Side-chain swaps in a minibinder against a DinB-like domain-containing protein

The binder covered a patch of the DinB-like domain-containing protein where a loop rich in nonpolar side chains ran beside a mostly polar helical surface. Nothing was measured in the laboratory: all structures and outcomes here were computed.

Target sequence: MSENKRISSLYQSIYNGNPWLEVNLANTLKDVNADQAYKKINPNLNTIWEIVNHLIQWRRNILRRVQGEVITTPDHNYFVPIIDPSEAAWEQSLQSLDKSQELWNSFLENFDDADLDKIYANNNHTYYEHIHGIIQHDVYHLGQIVILKKMLKTV

Starting minibinder, 91 residues: GLHGAEEDATEEAIEDLIEKAANYLENLKAQGLPPDQAPEITVPLLAKLIGTLAYNRGVELDDENMEEIEEELEDYVADYEEFLEELAAQQ

The predicted pose of the binder on its target:
Amino acid sequence: MSENKRISSLYQSIYNGNPWLEVNLANTLKDVNADQAYKKINPNLNTIWEIVNHLIQWRRNILRRVQGEVITTPDHNYFVPIIDPSEAAWEQSLQSLDKSQELWNSFLENFDDADLDKIYANNNHTYYEHIHGIIQHDVYHLGQIVILKKMLKTV
Amino acid sequence: GLHGAEEDATEEAIEDLIEKAANYLENLKAQGLPPDQAPEITVPLLAKLIGTLAYNRGVELDDENMEEIEEELEDYVADYEEFLEELAAQQ
């Protein structure tokens, strides 16, 4: 099995499949409504909704980087306040996350494994480190979302 | 440019995005936070919030759209800053 397919399989499993760790992102979010996603439990913590938008924008950023675009990390690291806290806007955020997964699946399906060792000019990390890093990033924030959901149940 | 034949729908979408940003500022004022705890709001920050909402809605904003949005936001930001200055003067 080619490396692009191994990476794609892990990425899909963490998103909505049956990963080894037995928790996936889509299933974790499916019972979260806009009020829960918007809820600021602690001023030092991001909300679930802020984390979802952060995931969307980083998935987009890295996809553009590994297609040759030179992009920096913004000062706010894609954590921005929610200006429309409606259920419709939350559903749009979830649809945007689904779309980001579709874009990544399509990219990885056609990705040439020879390009994994290419160096991204802006930070000297390989394309492999960027692409694999999205899996790590998803798992990191999945853990945060699981904890926030538990905290919402006790608050 | 815009993506072609959807200019009226795009104009309506832009107006709604600006309305959400204006409502956000009104909600911040209504929270009653002390001026030293109130969020710092700038036109570039609000433009980023609008950009995030637009992206999730599938609304594509070009540079001309963003320039017009930022111009419209100037008055809302100035009003918010004036509100905080008036609140601070009441110490």

The binder's first helix lay against the target loop around Pro81, Ile83 and Asp84. Its second helix spanned that loop and the neighboring target helices, reaching Asn53, Arg60, Ser93 and Ser96. Each mutant was made from the current lead, the best design up to that point, and compared with it.

1. Lys20Val had as its predicted consequence a large loss in complex formation. Lys20, on the binder's first helix, had rested against target Ile83 and Asp84, and with valine no reliable binding position emerged. The short, uncharged side chain probably lacked the reach to cover this part of the loop.

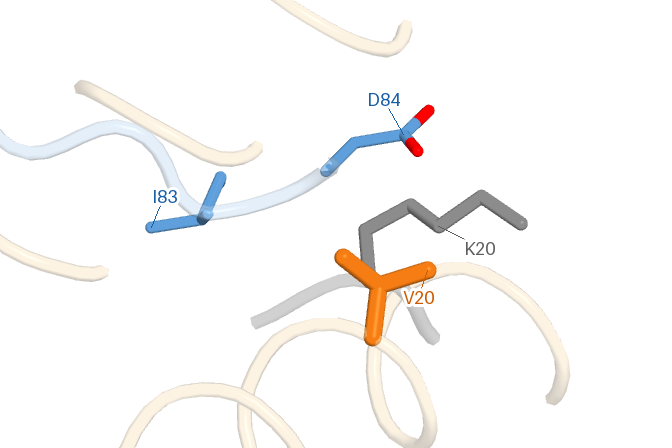
Lys20Val beside target Ile83 and Asp84, with the old side chain in gray, the new one in orange and target residues in blue. Here and below, any dashes link polar atoms that lie close in one sampled model; some don't hold up in repeat predictions, and the text doesn't count them.

2. Following Ile50Val, the target was predicted to be bound less well than by the current lead. Ile50, on the binder's second helix, had only grazed target Ile83, yet the mutant could not be placed with certainty. So faint a contact did not explain the loss.

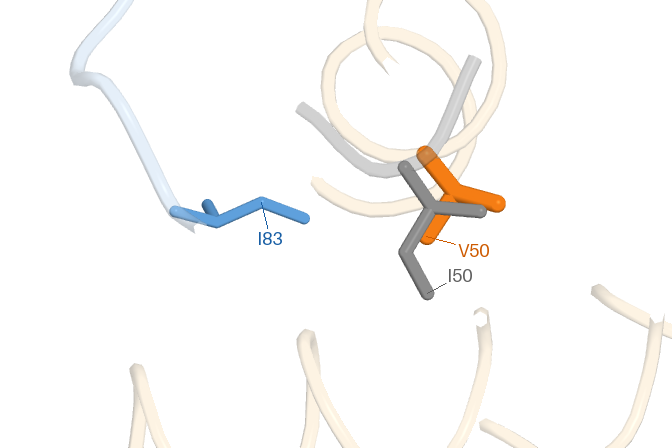
Ile50Val beside target Ile83.

3. The interaction made by the Ile50Val and Asn56Gly mutant lost much of its predicted strength, and its placement was uncertain. Binder Asn56, on the second helix, had hydrogen-bonded to target Asn53, Ser93 and Ser96. Glycine has no side chain for such bonds, which plausibly deepened the loss seen with Ile50Val alone.

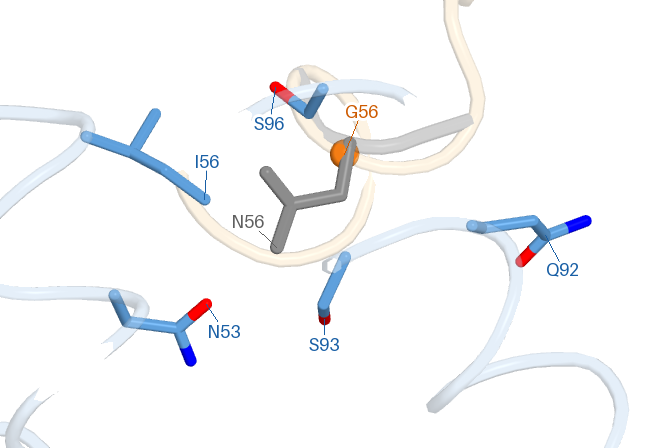
Asn56Gly, laid onto the earlier pose, with target Asn53, Ile56, Gln92, Ser93 and Ser96.

4. Pro44Glu with Gly51Glu was worth a look, because it improved predicted binding. Neither original second-helix residue had touched the target consistently, nor did the new Glu44, but Glu51 formed a salt bridge with target Arg60. That charge pair was a likely contributor, although removing a proline from the helix may also have helped. Both swaps were carried forward.

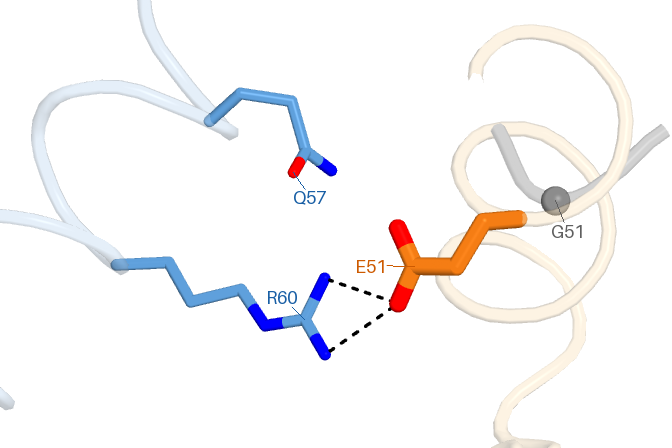
Gly51Glu beside target Gln57 and Arg60.

5. With Thr42Gln and Asn56Ala engineered in, the binder was modelled as a far looser partner, with no settled position. Thr42, in a binder loop, had made no lasting contact. Suspicion therefore fell on Asn56Ala, whose methyl group could not replace the hydrogen bonds to target Asn53, Ser93 and Ser96, though it was not tested alone.

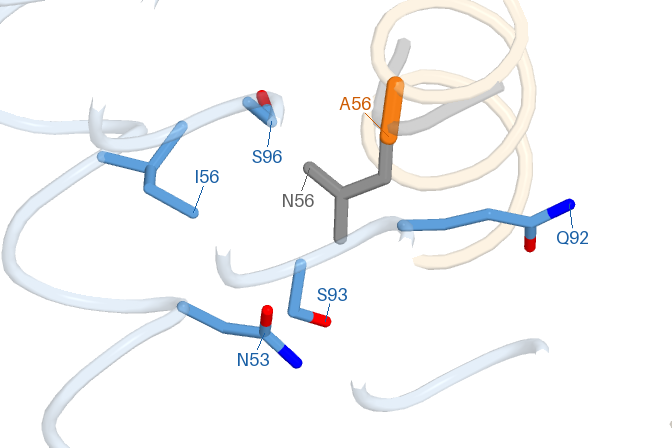
Asn56Ala, laid onto the earlier pose, with target Asn53, Ile56, Gln92, Ser93 and Ser96.

6. Tyr24Val and Leu53Met together brought a large loss in predicted complex formation and left the binding mode unclear. Binder Tyr24 had lain against target Pro81 and Ile83, and binder Leu53 against Ile83. Losing the broad aromatic ring or reshaping the leucine could each have spoiled this nonpolar cluster.

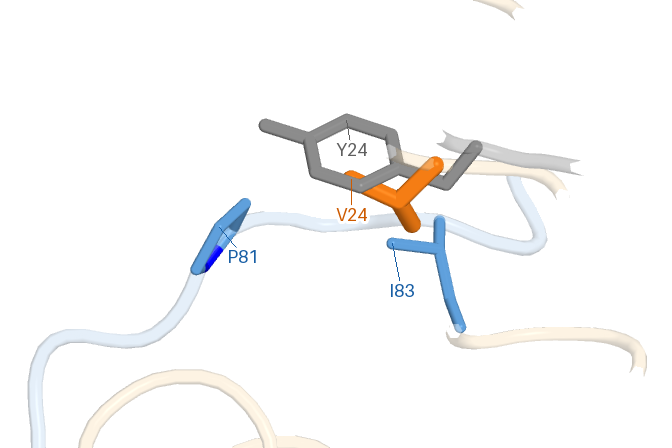
Tyr24Val, laid onto the earlier pose, with target Pro81 and Ile83.

7. Following Lys20Glu and Leu53Val, the target was expected to be bound far worse, and no dependable complex emerged. Both original residues had touched target Ile83, and Lys20 also Asp84. Glutamate may have been repelled by that aspartate, and valine may have fallen short of the isoleucine, but the effects could not be separated.

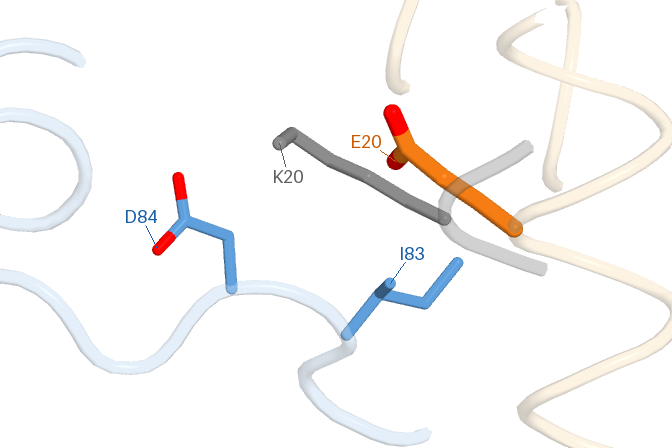
Lys20Glu beside target Ile83 and Asp84.

8. The interaction made by the Tyr55Arg mutant was computed to be far weaker than the current lead's. Tyr55, on the binder's second helix, had leaned on target Ile56 and Arg60. Arginine found no steady partner, perhaps because Arg60 repelled it. The binder shifted, its Thr52 leaving target Asn53 and Val80 and its Asn56 losing the hydrogen bond to target Asn53.

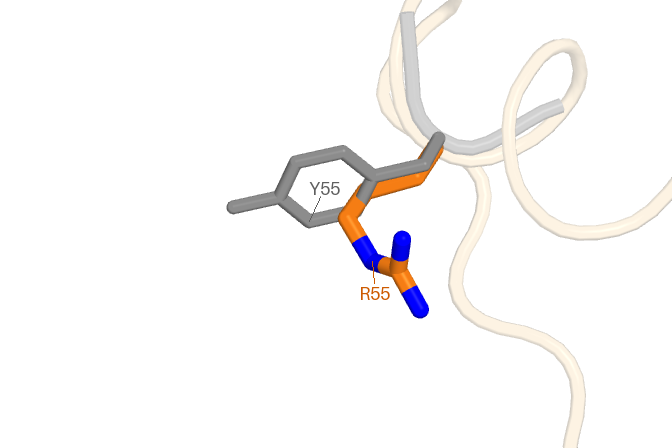
Tyr55Arg, with the old binder laid onto the new pose and no target residue near enough to draw.

9. Glu51Tyr with Tyr55Thr merited attention, because it severely impaired predicted binding. The swaps removed both the glutamate that had paired with target Arg60 and the ring that had rested on target Ile56 and Arg60. Either change might explain why the mutant found no clear position.

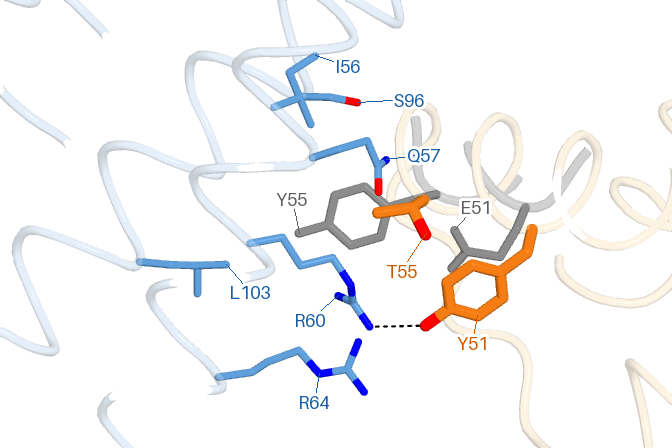
Glu51Tyr and Tyr55Thr among target Ile56, Gln57, Arg60, Arg64, Ser96 and Leu103.

10. When Glu51Arg was introduced, the target was predicted to find the binder a much looser partner, with no well-defined fit. A positive charge replaced the negative half of the salt bridge to target Arg60. Attraction presumably became repulsion, supporting the case for an acidic residue at binder position 51.

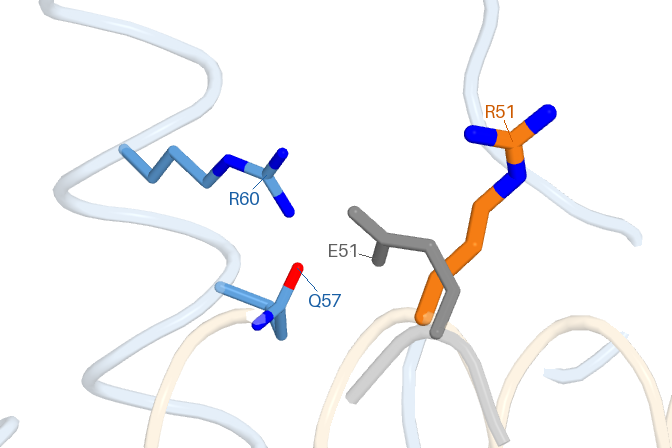
Glu51Arg, laid onto the earlier pose, with target Gln57 and Arg60.

11. Leu49Val and Tyr55Ala together made little difference to predicted complex formation and were not kept. Binder Leu49 had touched target Val80, Pro81 and Ile83; valine let go of Pro81, while Ala55 lost the tyrosine's contacts. The binder shifted, giving up the same Thr52 and Asn56 interactions as with Tyr55Arg, but its Leu33 now met target Pro43 and its Leu46 met target Pro81. These contacts, or the smaller residue at position 49, may have offset the missing ring.

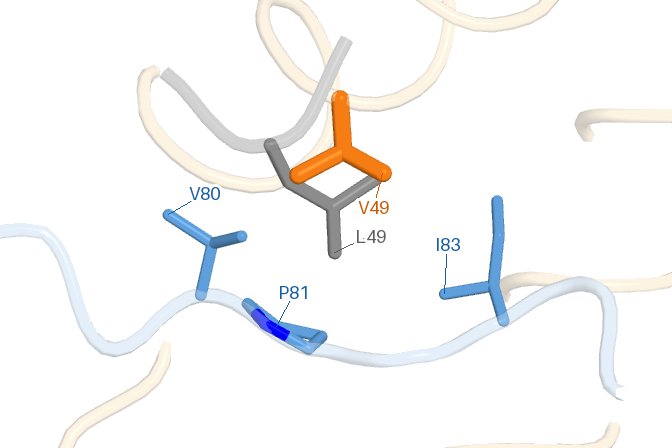
Leu49Val beside target Val80, Pro81 and Ile83.

12. Following His3Ser and Lys48Gly, the target was predicted to be bound better than by the current lead. Binder loop position 3 made no steady contact before or after. Lys48, on the second helix, had lain against target His76 and Tyr78, whereas glycine only brushed His76 and Val80. Binder Glu44 now reached target Asp75 and hydrogen-bonded to its backbone. Removing the long lysine may have eased the helix's approach, though that swap was not isolated. Both swaps were carried forward.

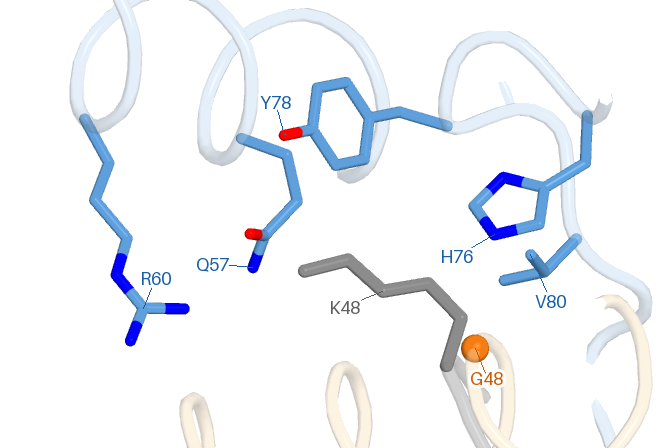
Lys48Gly among target Gln57, Arg60, His76, Tyr78 and Val80.

13. The interaction made by the Leu45Gln and Arg57Leu mutant lost a great deal of predicted strength, and no trustworthy arrangement emerged. Binder Leu45 had covered target His76, Val80 and Pro81, while binder Arg57 had formed a salt bridge with target Asp84. A polar amide on the nonpolar patch, the missing positive charge, or both could have been responsible.

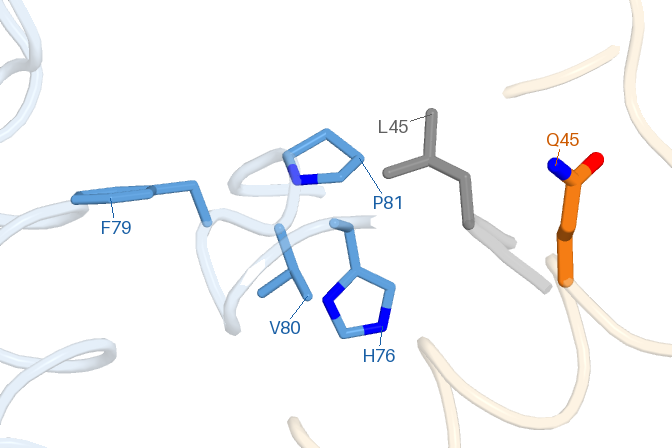
Leu45Gln beside target His76, Phe79, Val80 and Pro81.

14. Leu45Phe was worth a look, because it scarcely moved predicted binding. Phenylalanine kept contact with target His76 and Pro81 but not Val80. Binder Thr52 gained contact with target Gln57, and binder Arg57 with target Gln92, while binder Glu44 left target Asp75, shedding both a hydrogen bond and a close approach of like charges. These changes apparently balanced, and leucine was retained.

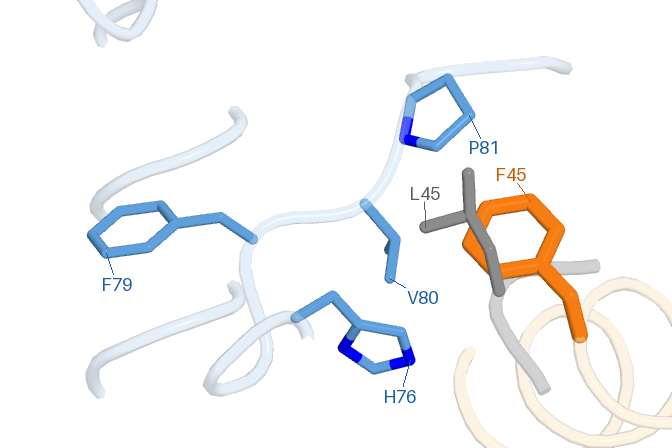
Leu45Phe beside target His76, Phe79, Val80 and Pro81.

15. With Leu49Ala engineered in, the binder was predicted to be a far tighter partner. Alanine still touched target Val80, Pro81 and Ile83, while binder Glu44 lost its packing and backbone hydrogen bond with target Asp75. The contacts alone did not explain the gain, though leucine may have been too bulky against the loop. The swap was kept.

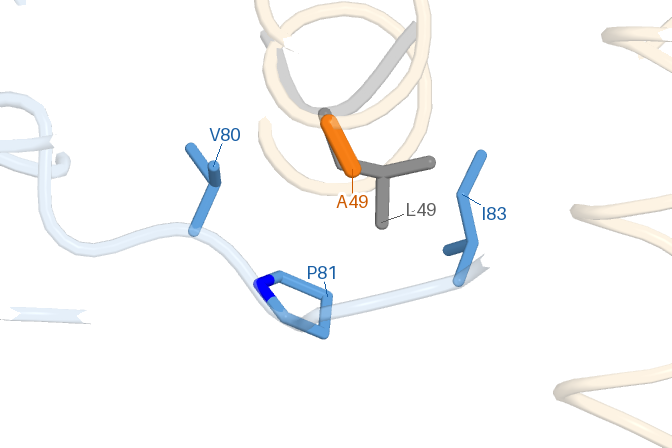
Leu49Ala beside target Val80, Pro81 and Ile83.

The best design overall combined His3Ser, Pro44Glu, Lys48Gly, Leu49Ala and Gly51Glu. It had a well-defined modelled interface and was predicted to bind far better than the starting design.

Final sequence: GLSGAEEDATEEAIEDLIEKAANYLENLKAQGLPPDQAPEITVELLAGAIETLAYNRGVELDDENMEEIEEELEDYVADYEEFLEELAAQQ

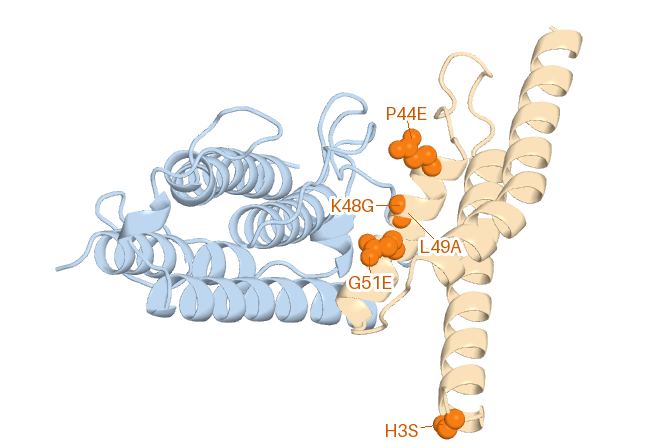
The whole final complex, with the target in pale blue, the binder in pale orange and side chains that differ from the start as orange spheres.

Against the target loop at Val80, Pro81 and Ile83, the predictions favored nonpolar cover: binder Tyr24 and Leu53, leucine or phenylalanine at position 45, and isoleucine over valine at 50. They preferred small residues in the middle of the second helix, clearly alanine at 49 and more tentatively glycine at 48.

Around this patch they favored complementary charges, with binder Lys20 and Arg57 near target Asp84 and binder Glu51 opposite target Arg60. On the target's helices, they favored binder Asn56 for hydrogen bonds to Asn53, Ser93 and Ser96, and binder Tyr55 against Ile56 and Arg60, although alanine at 55 was tolerated alongside Leu49Val. The evidence for binder positions 24, 53, 56 and 57 came only from paired swaps. The changes most clearly disfavored were arginine facing target Arg60, valine in place of binder Lys20, and any tested combination that removed the amide of binder Asn56.